Biochemist: The target is pathogenesis-related protein 2 from parsley, Petroselinum crispum, and the binder is a nanobody.

Target sequence: MGAVTTDVEVASSVPAQTIYKGFLLDMDNIIPKVLPQAIKSIEIISGDGGAGTIKKVTLGEVSQFTVVKQRIDEIDAEALKYSYSIIEGDLLLGIIESITSKFTVVPTDGGCIVKNTTIYTPIGDAVIPEENVKEATEQSGMVFKAIEAYLLANPGAY

Starting nanobody: EVKLVESGGGLVQPGGSLRLSCAASGFTFIFRTMGWYRQTPGKQRDLVADIDAFGTTNYGDSVKGRFTISRDNTKNTVYLQMNSLKPEDTAVYYCAAWRSFSRDEIYWGQGTQVTVSS

Computed backbone of the complex, before any changes:
């Protein structure tokens, strides 16, 4: 019954800086553009885009959920790190206090490795179903692959 | 609960065509790789075709150029168009789905019989 943590690594032929700038720093524009059926819009409702910024994420029509609030936790452009937390919304199922997603992009000779750690913090002693974690992991991975495909098709975009 | 329901099987003459459908529920369809396998009695299931979330397709050698896999993400449905059917295509056809990032087991439908009689 504690926090649930997942770790995923994905190799990419897209340069690390391009992944960081496009997928992470510019997610508010690129993700709704590329995959609106999953994420319809991302809007800043408080803050200037740095750490502490609160965003309203409106989910797309294929999602069983509707809207969440996301807080930016850390941006470290020199270390190519980015983290954020889902702190409100129906995605939390009434049993999850927060979902924290931590990214590190590691340059390689052929592109990069994208490392993600996601931490699900339950409310009290709530049990987070393993199937929900696996499904969320798959959805997150597929969003990344859609963005990767876009970046490969548009090499000058970032 | 994942549920895959095949339809469209039946009896067809050599050279004929059939279109199989597989309605999916219990997961977010656009995020799954979908596929078709087939099985003859006493043999293992063989991959016929698969299609990933982005529409990239893969075919078994014996069906290339004759079969086309496609998906309709608005209907949560994957299709197999089978043209120029041969007696050796006779099999039970199974819809399949799997996760790429959790490395789970393949989910299977119950199968639909295709019979190509000479």
């Amino acid at each position: 019954m504690g926090a649930v943590t997942t770790d995923v690594e994905v190799a990419s032929s897209v340069p690390a800086q391009t992944i960081y700038k496009g997928f992470l720093l510019d997610m508010d524009n690129i993700i709704p553009k590329v995959l609106p059926q999953a994420i319809k819009s991302i809007e800043i409702i408080s803050g200037d885009g740095g750490a502490g910024t609160i965003k309203k994420v409106t989910l797309g029509e294929v999602s069983q959920f509707t809207v969440v609030k996301q807080r930016i936790d850390e941006i470290d452009a020199e270390a190519l790190k980015y983290s954020y937390s889902i702190i409100e919304g129906d995605l939390l199922l009434g049993i999850i206090e927060s979902i924290t997603s931590k990214f590190t992009v590691v340059p390689t000779d052929g592109g990069c490795i994208v490392k993600n750690t996601t931490i699900y913090t339950p409310i009290g002693d709530a049990v987070i179903p393993e199937e929900n974690v696996k499904e969320a992991t798959e959805q997150s991975g597929m969003v990344f692959k859609a963005i990767e495909a876009y970046l490969l098709a548009n090499p000058g975009a970032y | 609960e994942v549920k895959l329901v095949e339809s469209g099987g039946g009896l067809v003459q050599p050279g004929g065509s059939l279109r199989l459908s597989c309605a999916a529920s219990g997961f977010t369809f656009i995020f799954r790789t979908m596929g078709w396998y087939r099985q003859t009695p006493g043999k293992q299931r063989d991959l016929v075709a698969d299609i990933d979330a982005f529409g990239t397709t893969n075919y078994g050698d014996s069906v290339k150029g004759r079969f086309t896999i496609s998906r309709d993400n608005t209907k949560n449905t994957v299709y197999l168009q089978m043209n120029s059917l041969k007696p050796e295509d006779t099999a039970v056809y199974y819809c399949a789905a799997w996760r790429s990032f959790s490395r789970d087991e393949i989910y299977w439908g119950q199968g639909t019989q295709v019979t190509v009689s000479s």

Where is the site?

Structural biologist: Mostly on a helical stretch of the target from Glu131 to Ala146, with neighboring loop and strand residues. Numbering is sequential along each chain, not by an antibody scheme. Structures and outcomes alike are computed rather than measured, with each effect drawn from a comparison of predicted interfaces. Each round edits the best design so far, the template.

Biochemist: Start with Arg99→Asn and Ser100→Asn in CDR3. Arg99 forms salt bridges with target Glu131 and Glu135, and Ser100 has a backbone hydrogen bond to Glu138. Is binding better, or not?

Structural biologist: Not. It's predicted to be far worse. No reliable pose emerges. Losing the salt bridges is a plausible cause, though the two edits can't be separated.

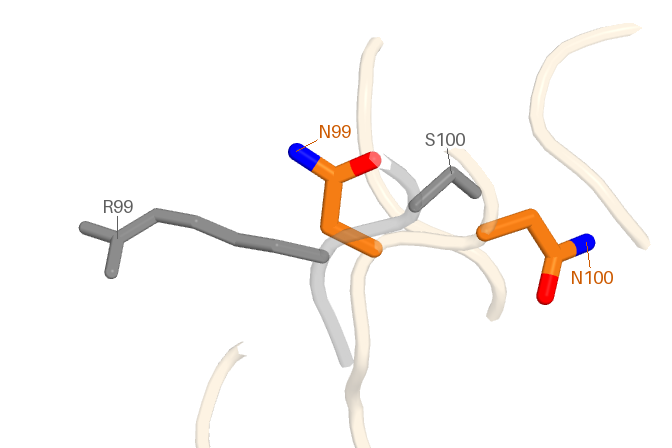
Arg99→Asn and Ser100→Asn, with the old binder overlaid on the new pose, old side chains gray and new ones orange; target residues, blue in close-ups, are too distant to appear. Each close-up shows one of several predicted models, with close polar atoms joined by dashes; the text counts only contacts that most of the models share.

Biochemist: Thr28 in CDR1 hydrogen-bonds to target Gln139. Is binding lower or higher after Thr28→Tyr?

Structural biologist: Much lower, by prediction. The nanobody can't be placed with confidence, so I can only suggest that the ring is too bulky here.

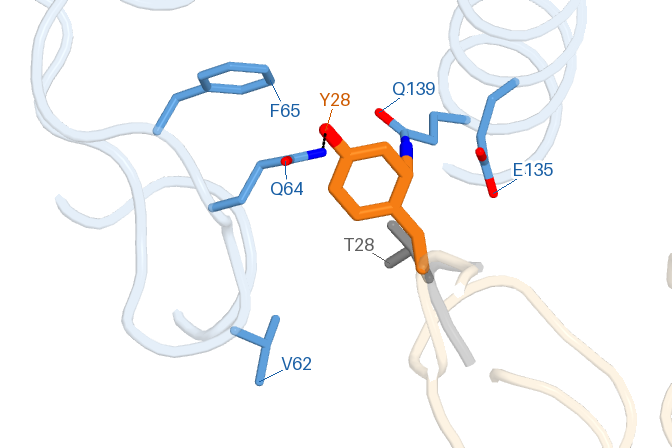
Thr28→Tyr, with target Val62, Gln64, Phe65, Glu135 and Gln139.

Biochemist: In CDR3, Phe101 rests against target Val10, Glu138, Gly141, Met142 and Lys145, while Asp104 pairs with Lys134. Does the Phe101→Tyr, Asp104→Glu variant retain less affinity than the template?

Structural biologist: Yes, it's expected to retain far less. Its pose is uncertain. A hydroxyl may be unwelcome on that largely nonpolar patch, but the longer acid could also be responsible.

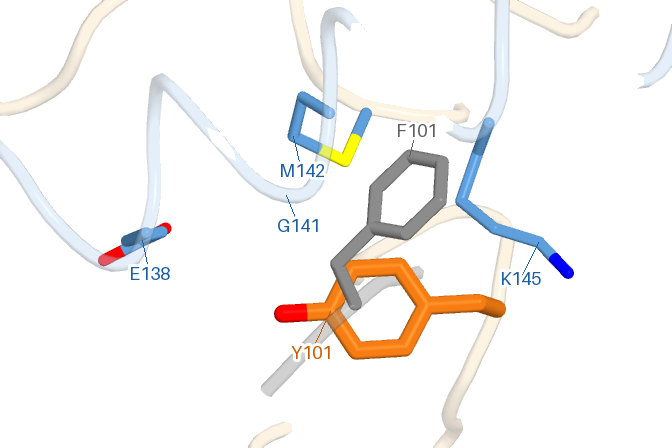
Phe101→Tyr, with the old binder overlaid on the new pose, beside target Glu138, Gly141, Met142 and Lys145.

Biochemist: Ile30 in CDR1 touches target Val62, and Ser100 has its backbone bond to Glu138. What's the likely effect of Ile30→Phe with Ser100→Glu?

Structural biologist: Likely a large gain in predicted binding, and this becomes the template. Phe30 spans target Leu35, Gln37 and Val62, and binder Phe31 also reaches Val62. Glu100 keeps the backbone bond and adds contact with target Met142. Broader packing probably helps, through either edit or both.

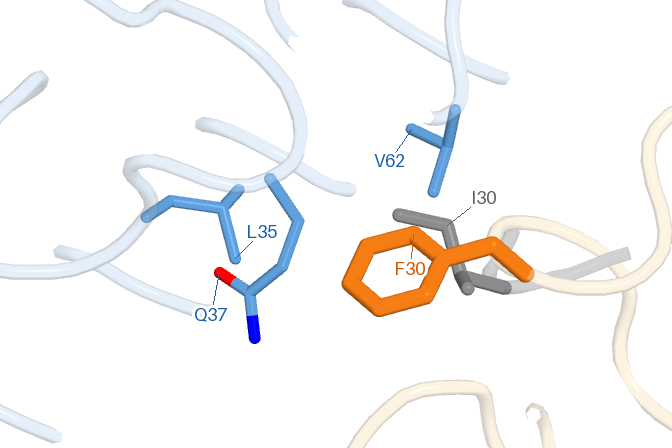
Ile30→Phe, with target Leu35, Gln37 and Val62.

Biochemist: Phe30 covers those loop residues, and Arg99 bridges target Glu131 and Glu135. How does Phe30→Ile with Arg99→Tyr alter the interaction?

Structural biologist: The modelled interaction is diminished. Ile30 reaches only target Val62. Tyr99 lies along the helix and hydrogen-bonds to Glu131, but a neutral side chain can't form salt bridges. Both losses may count.

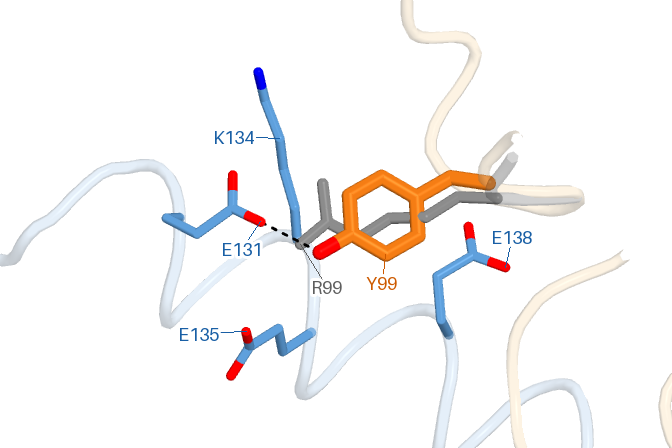
Arg99→Tyr, with target Glu131, Lys134, Glu135 and Glu138.

Biochemist: Phe30 touches target Leu35, Gln37 and Val62, whereas Arg103 in CDR3 has no consistent partner. Does Phe30→Leu with Arg103→Lys improve recognition?

Structural biologist: No; predicted recognition is essentially unaffected, and the template stays. Leu30 touches only target Val62, and Lys103 finds no partner either. Binder Thr28 gains contacts with Val62 and Glu135, which may offset the smaller footprint.

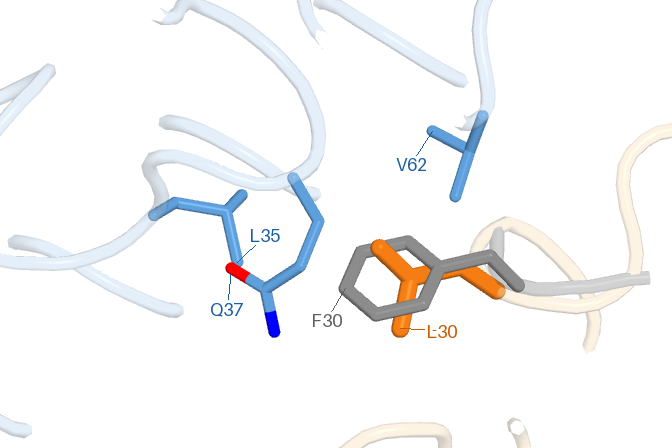
Phe30→Leu, with target Leu35, Gln37 and Val62.

Biochemist: Arg99 pairs with the two target glutamates, and Ser102 in CDR3 leans on target Lys134. Is binding better after Arg99→Tyr with Ser102→Asp, or not?

Structural biologist: Not. It's computed to be slightly worse. Tyr99 hydrogen-bonds to target Glu131, Asp102 only grazes Lys134, and binder Asp104 loses its salt bridge to that lysine. New hydrogen bonds from Thr28 to target Glu135 and Gln139 may soften the loss.

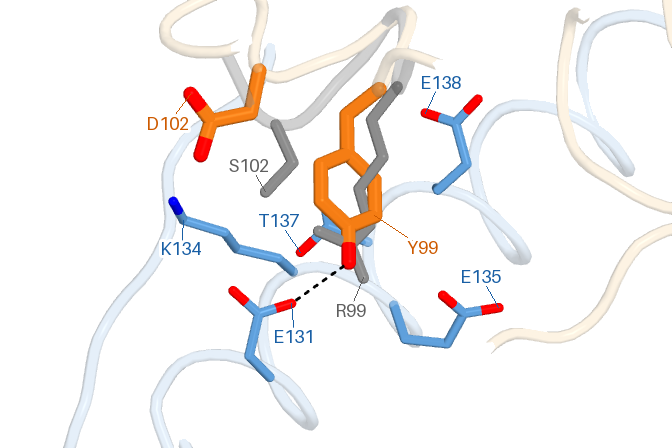
Arg99→Tyr and Ser102→Asp, with target Glu131, Lys134, Glu135, Thr137 and Glu138.

Biochemist: Phe31 in CDR1 contacts target Ala38, Val62, Gln139 and Met142. Phe101 covers Val10 and the target helix between Thr137 and Lys145. Is binding lower or higher after Phe31→Tyr with Phe101→Gln?

Structural biologist: Far lower, in the prediction. Tyr31 keeps all but Ala38. Gln101 holds its backbone bond to target Glu138, but its packing shrinks to Thr137 alone. That lost coverage is my main suspect, although the edit isn't isolated.

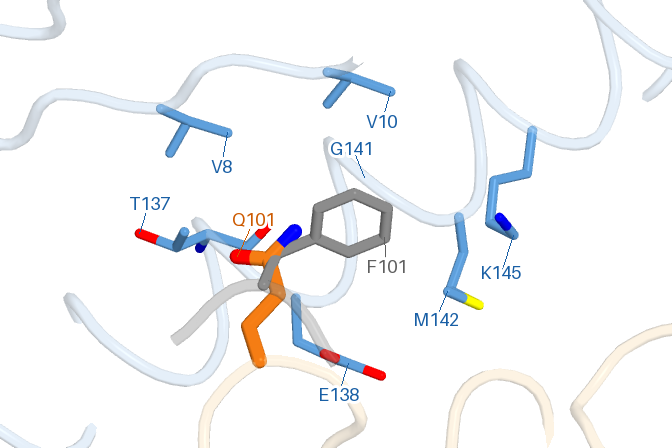
Phe101→Gln, with target residues including Val10, Thr137, Glu138, Gly141 and Met142.

Biochemist: Phe54 in CDR2 sits against target Leu35, Met142 and Ala146. Does the Phe54→Leu variant retain less affinity than the template?

Structural biologist: No, it's predicted to hold more, and Leu54 is carried forward. It contacts target Lys145 and Ala146. A smaller hydrophobic side chain may settle against the helix more easily, but the contacts alone don't explain the gain.

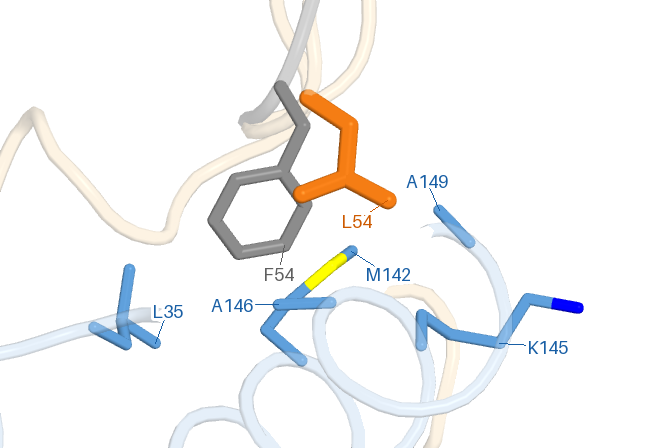
Phe54→Leu, with target Leu35, Met142, Lys145, Ala146 and Ala149.

Biochemist: Thr28 now just brushes target Val62, Glu135 and Gln139, while Phe101 still lies between Val10 and the helix. What's the likely effect of Thr28→His with Phe101→His?

Structural biologist: Likely a large loss in modelled binding. His28 hydrogen-bonds to target Gln64, Glu135 and Gln139, yet His101 packs against only Glu138 and Gly141. The added polar bonds apparently don't make up for the lost hydrophobic cover, and His28 may carry its own cost.

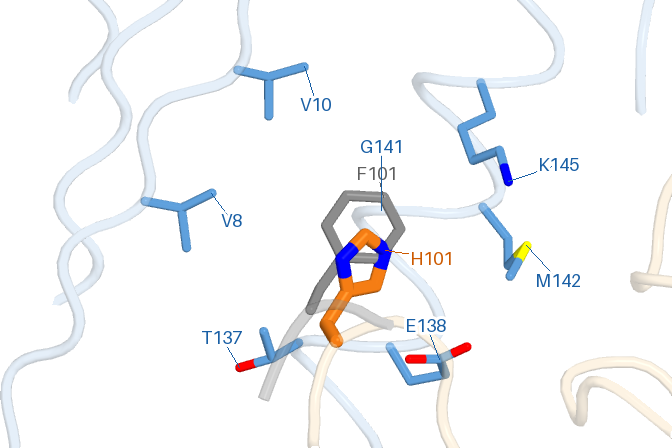
Phe101→His, with target residues including Val10, Glu138, Gly141, Met142 and Lys145.

Biochemist: Arg32 in CDR1 forms a salt bridge with target Glu135, and Phe101 occupies that same patch by Val10. Does Arg32→Asn with Phe101→Tyr improve recognition?

Structural biologist: No, predicted recognition worsens sharply. Asn32 makes no lasting contact, and binder Phe30 loses target Leu35 and Gln37. Tyr101 still packs broadly, reaching target Val8. The cost could come from the missing salt bridge, from burying a hydroxyl, or from both.

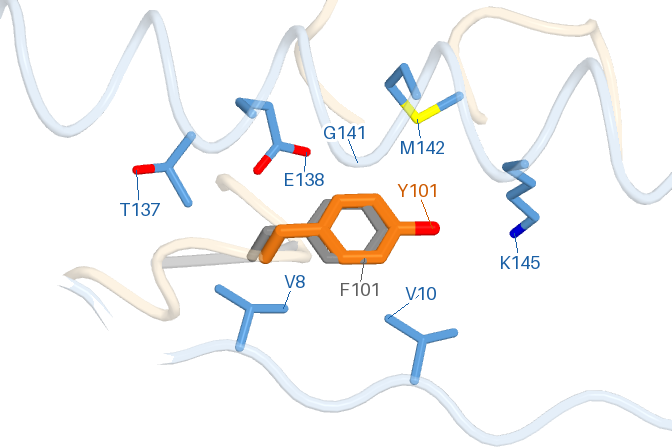
Phe101→Tyr, with target residues including Val8, Val10, Thr137, Gly141 and Met142.

Biochemist: Ala53 in CDR2 touches target Met142. Ser102 rests on target Lys134 and hydrogen-bonds to its backbone. Is binding better after Ala53→Gly with Ser102→Tyr, or not?

Structural biologist: Better, yes, though the predicted gain is slight. Both edits join the template. Gly53 hardly reaches Met142, while Tyr102 lies across target Lys134 and Thr137. Binder Asp52 gains a salt bridge to Lys145, and Phe101 trades target Met142 and Lys145 for Val8. Either the added ring or these shifts could account for it.

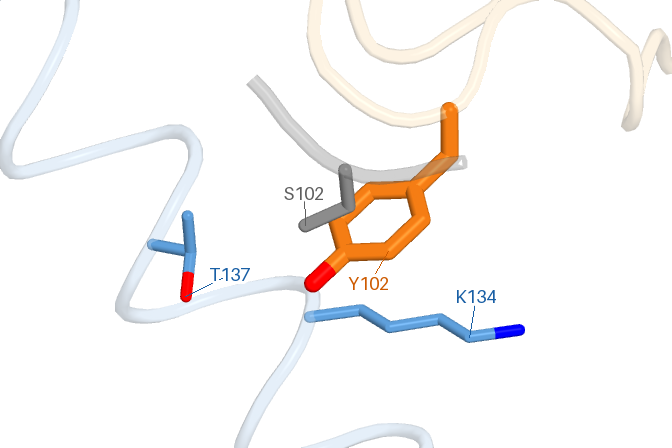
Ser102→Tyr, with target Lys134 and Thr137.

Biochemist: Phe31 now contacts target Val62, Gln139 and Met142. Is binding lower or higher after Phe31→Asn?

Structural biologist: Neither; it's computed to be essentially the same, so Phe31 stays. Asn31 hydrogen-bonds to target Glu135 and Gln139. Polar bonds seem able to stand in for the ring's packing here.

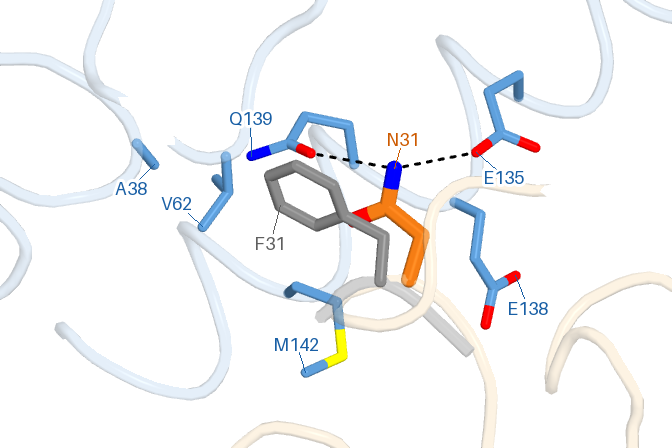
Phe31→Asn, with target residues including Val62, Glu135, Gln139 and Met142.

Biochemist: Phe31 has those same partners, and Tyr102 covers target Lys134 and Thr137. Does the Phe31→Ile, Tyr102→Trp variant retain less affinity than the template?

Structural biologist: Yes, it's expected to retain less. Ile31 exchanges target Val62 for Glu138, and Trp102 extends to Thr6 and Val133. However, binder Phe101 loses target Val8 and Thr137, and Asp52 loses its salt bridge. The pair may disturb neighboring contacts more than it adds new ones.

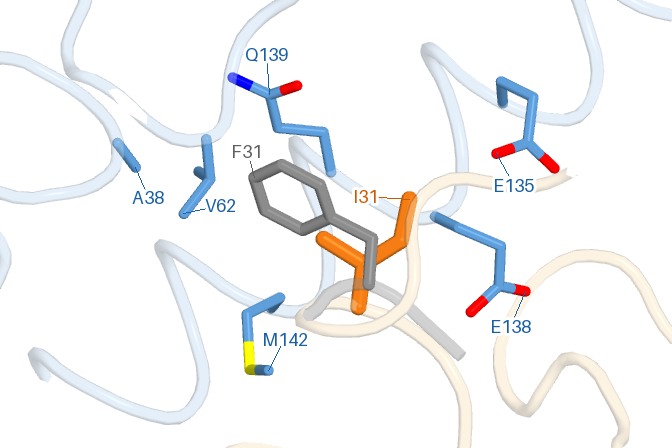
Phe31→Ile, with target residues including Val62, Glu138, Gln139 and Met142.

Biochemist: Arg99 bridges target Glu131 and Glu135 and lies against Lys134 and Glu138. How does Arg99→Asp alter the interaction?

Structural biologist: The predicted interaction is greatly diminished. There's no trustworthy pose, but a short acid facing those glutamates would presumably turn attraction into repulsion.

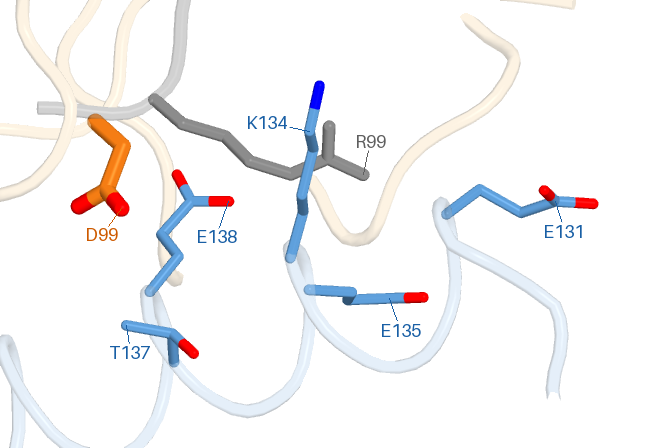
Arg99→Asp, with target Glu131, Lys134, Glu135, Thr137 and Glu138.

Biochemist: With Phe31 against target Val62, Gln139 and Met142, and Arg99 holding its salt bridges, what's the likely effect of Phe31→Tyr with Arg99→Tyr?

Structural biologist: Likely a loss in computed binding. Tyr31 leaves Val62 and Met142 and hydrogen-bonds to target Gln139, while Tyr99 bonds to Glu131. Binder Arg32 also loses its bridge to Glu135, and Phe30 loses target Leu35 and Gln37. Weaker charge pairing and reduced loop packing may both contribute.

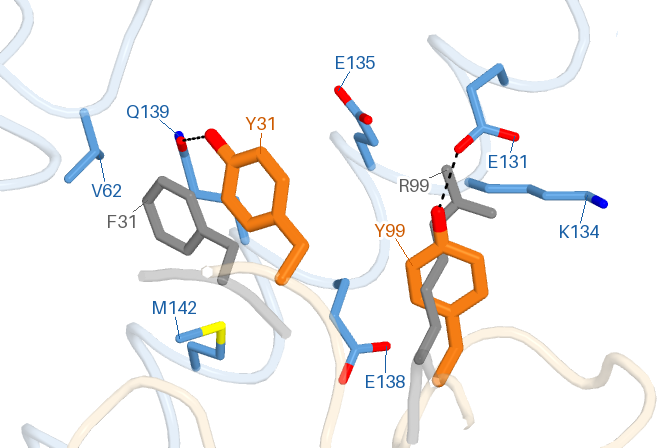
Phe31→Tyr and Arg99→Tyr, with target residues including Val62, Glu131, Glu135, Glu138 and Gln139.

Biochemist: Which design ranks best overall?

Structural biologist: The one carrying Ile30→Phe, Ala53→Gly, Phe54→Leu, Ser100→Glu and Ser102→Tyr. It's predicted to bind far better than the start, and its interface is modelled with confidence.

Final nanobody: EVKLVESGGGLVQPGGSLRLSCAASGFTFFFRTMGWYRQTPGKQRDLVADIDGLGTTNYGDSVKGRFTISRDNTKNTVYLQMNSLKPEDTAVYYCAAWREFYRDEIYWGQGTQVTVSS

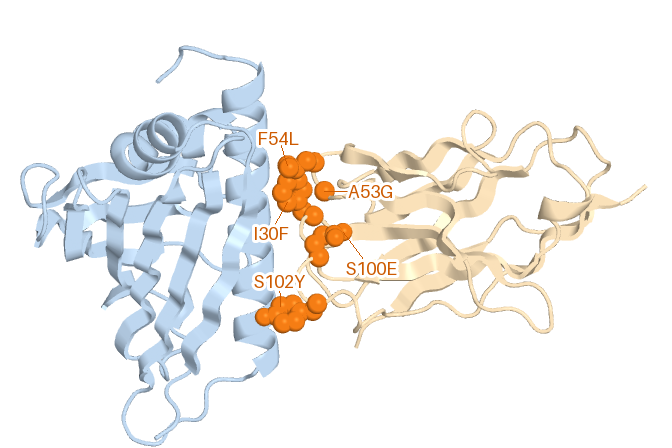
The whole final complex, with the target pale blue, the binder pale orange and side chains that differ from the start as orange spheres.

Biochemist: So what does this target want from a binder?

Structural biologist: The predictions favor positive charge facing the acidic part of the helix, with hydrophobic packing beside it. Binder Arg99 pairs with target Glu131 and Glu135, supported by Arg32. Phe101 covers target Val8, Val10, Thr137 and Gly141, while binder positions 100 and 101 make backbone hydrogen bonds to Glu138.

Around that core, they favor leucine over phenylalanine at binder position 54, Phe30 on the target's loops together with Glu100, and, slightly, Gly53 together with Tyr102. Position 31 accepts either phenylalanine or asparagine, and leucine appears tolerable at 30.

They argue against aspartate at binder position 99 and tyrosine at 28. Every variant that removes Arg99 or Arg32, or makes position 101 more polar, also ranks lower, though most of that evidence comes from paired edits.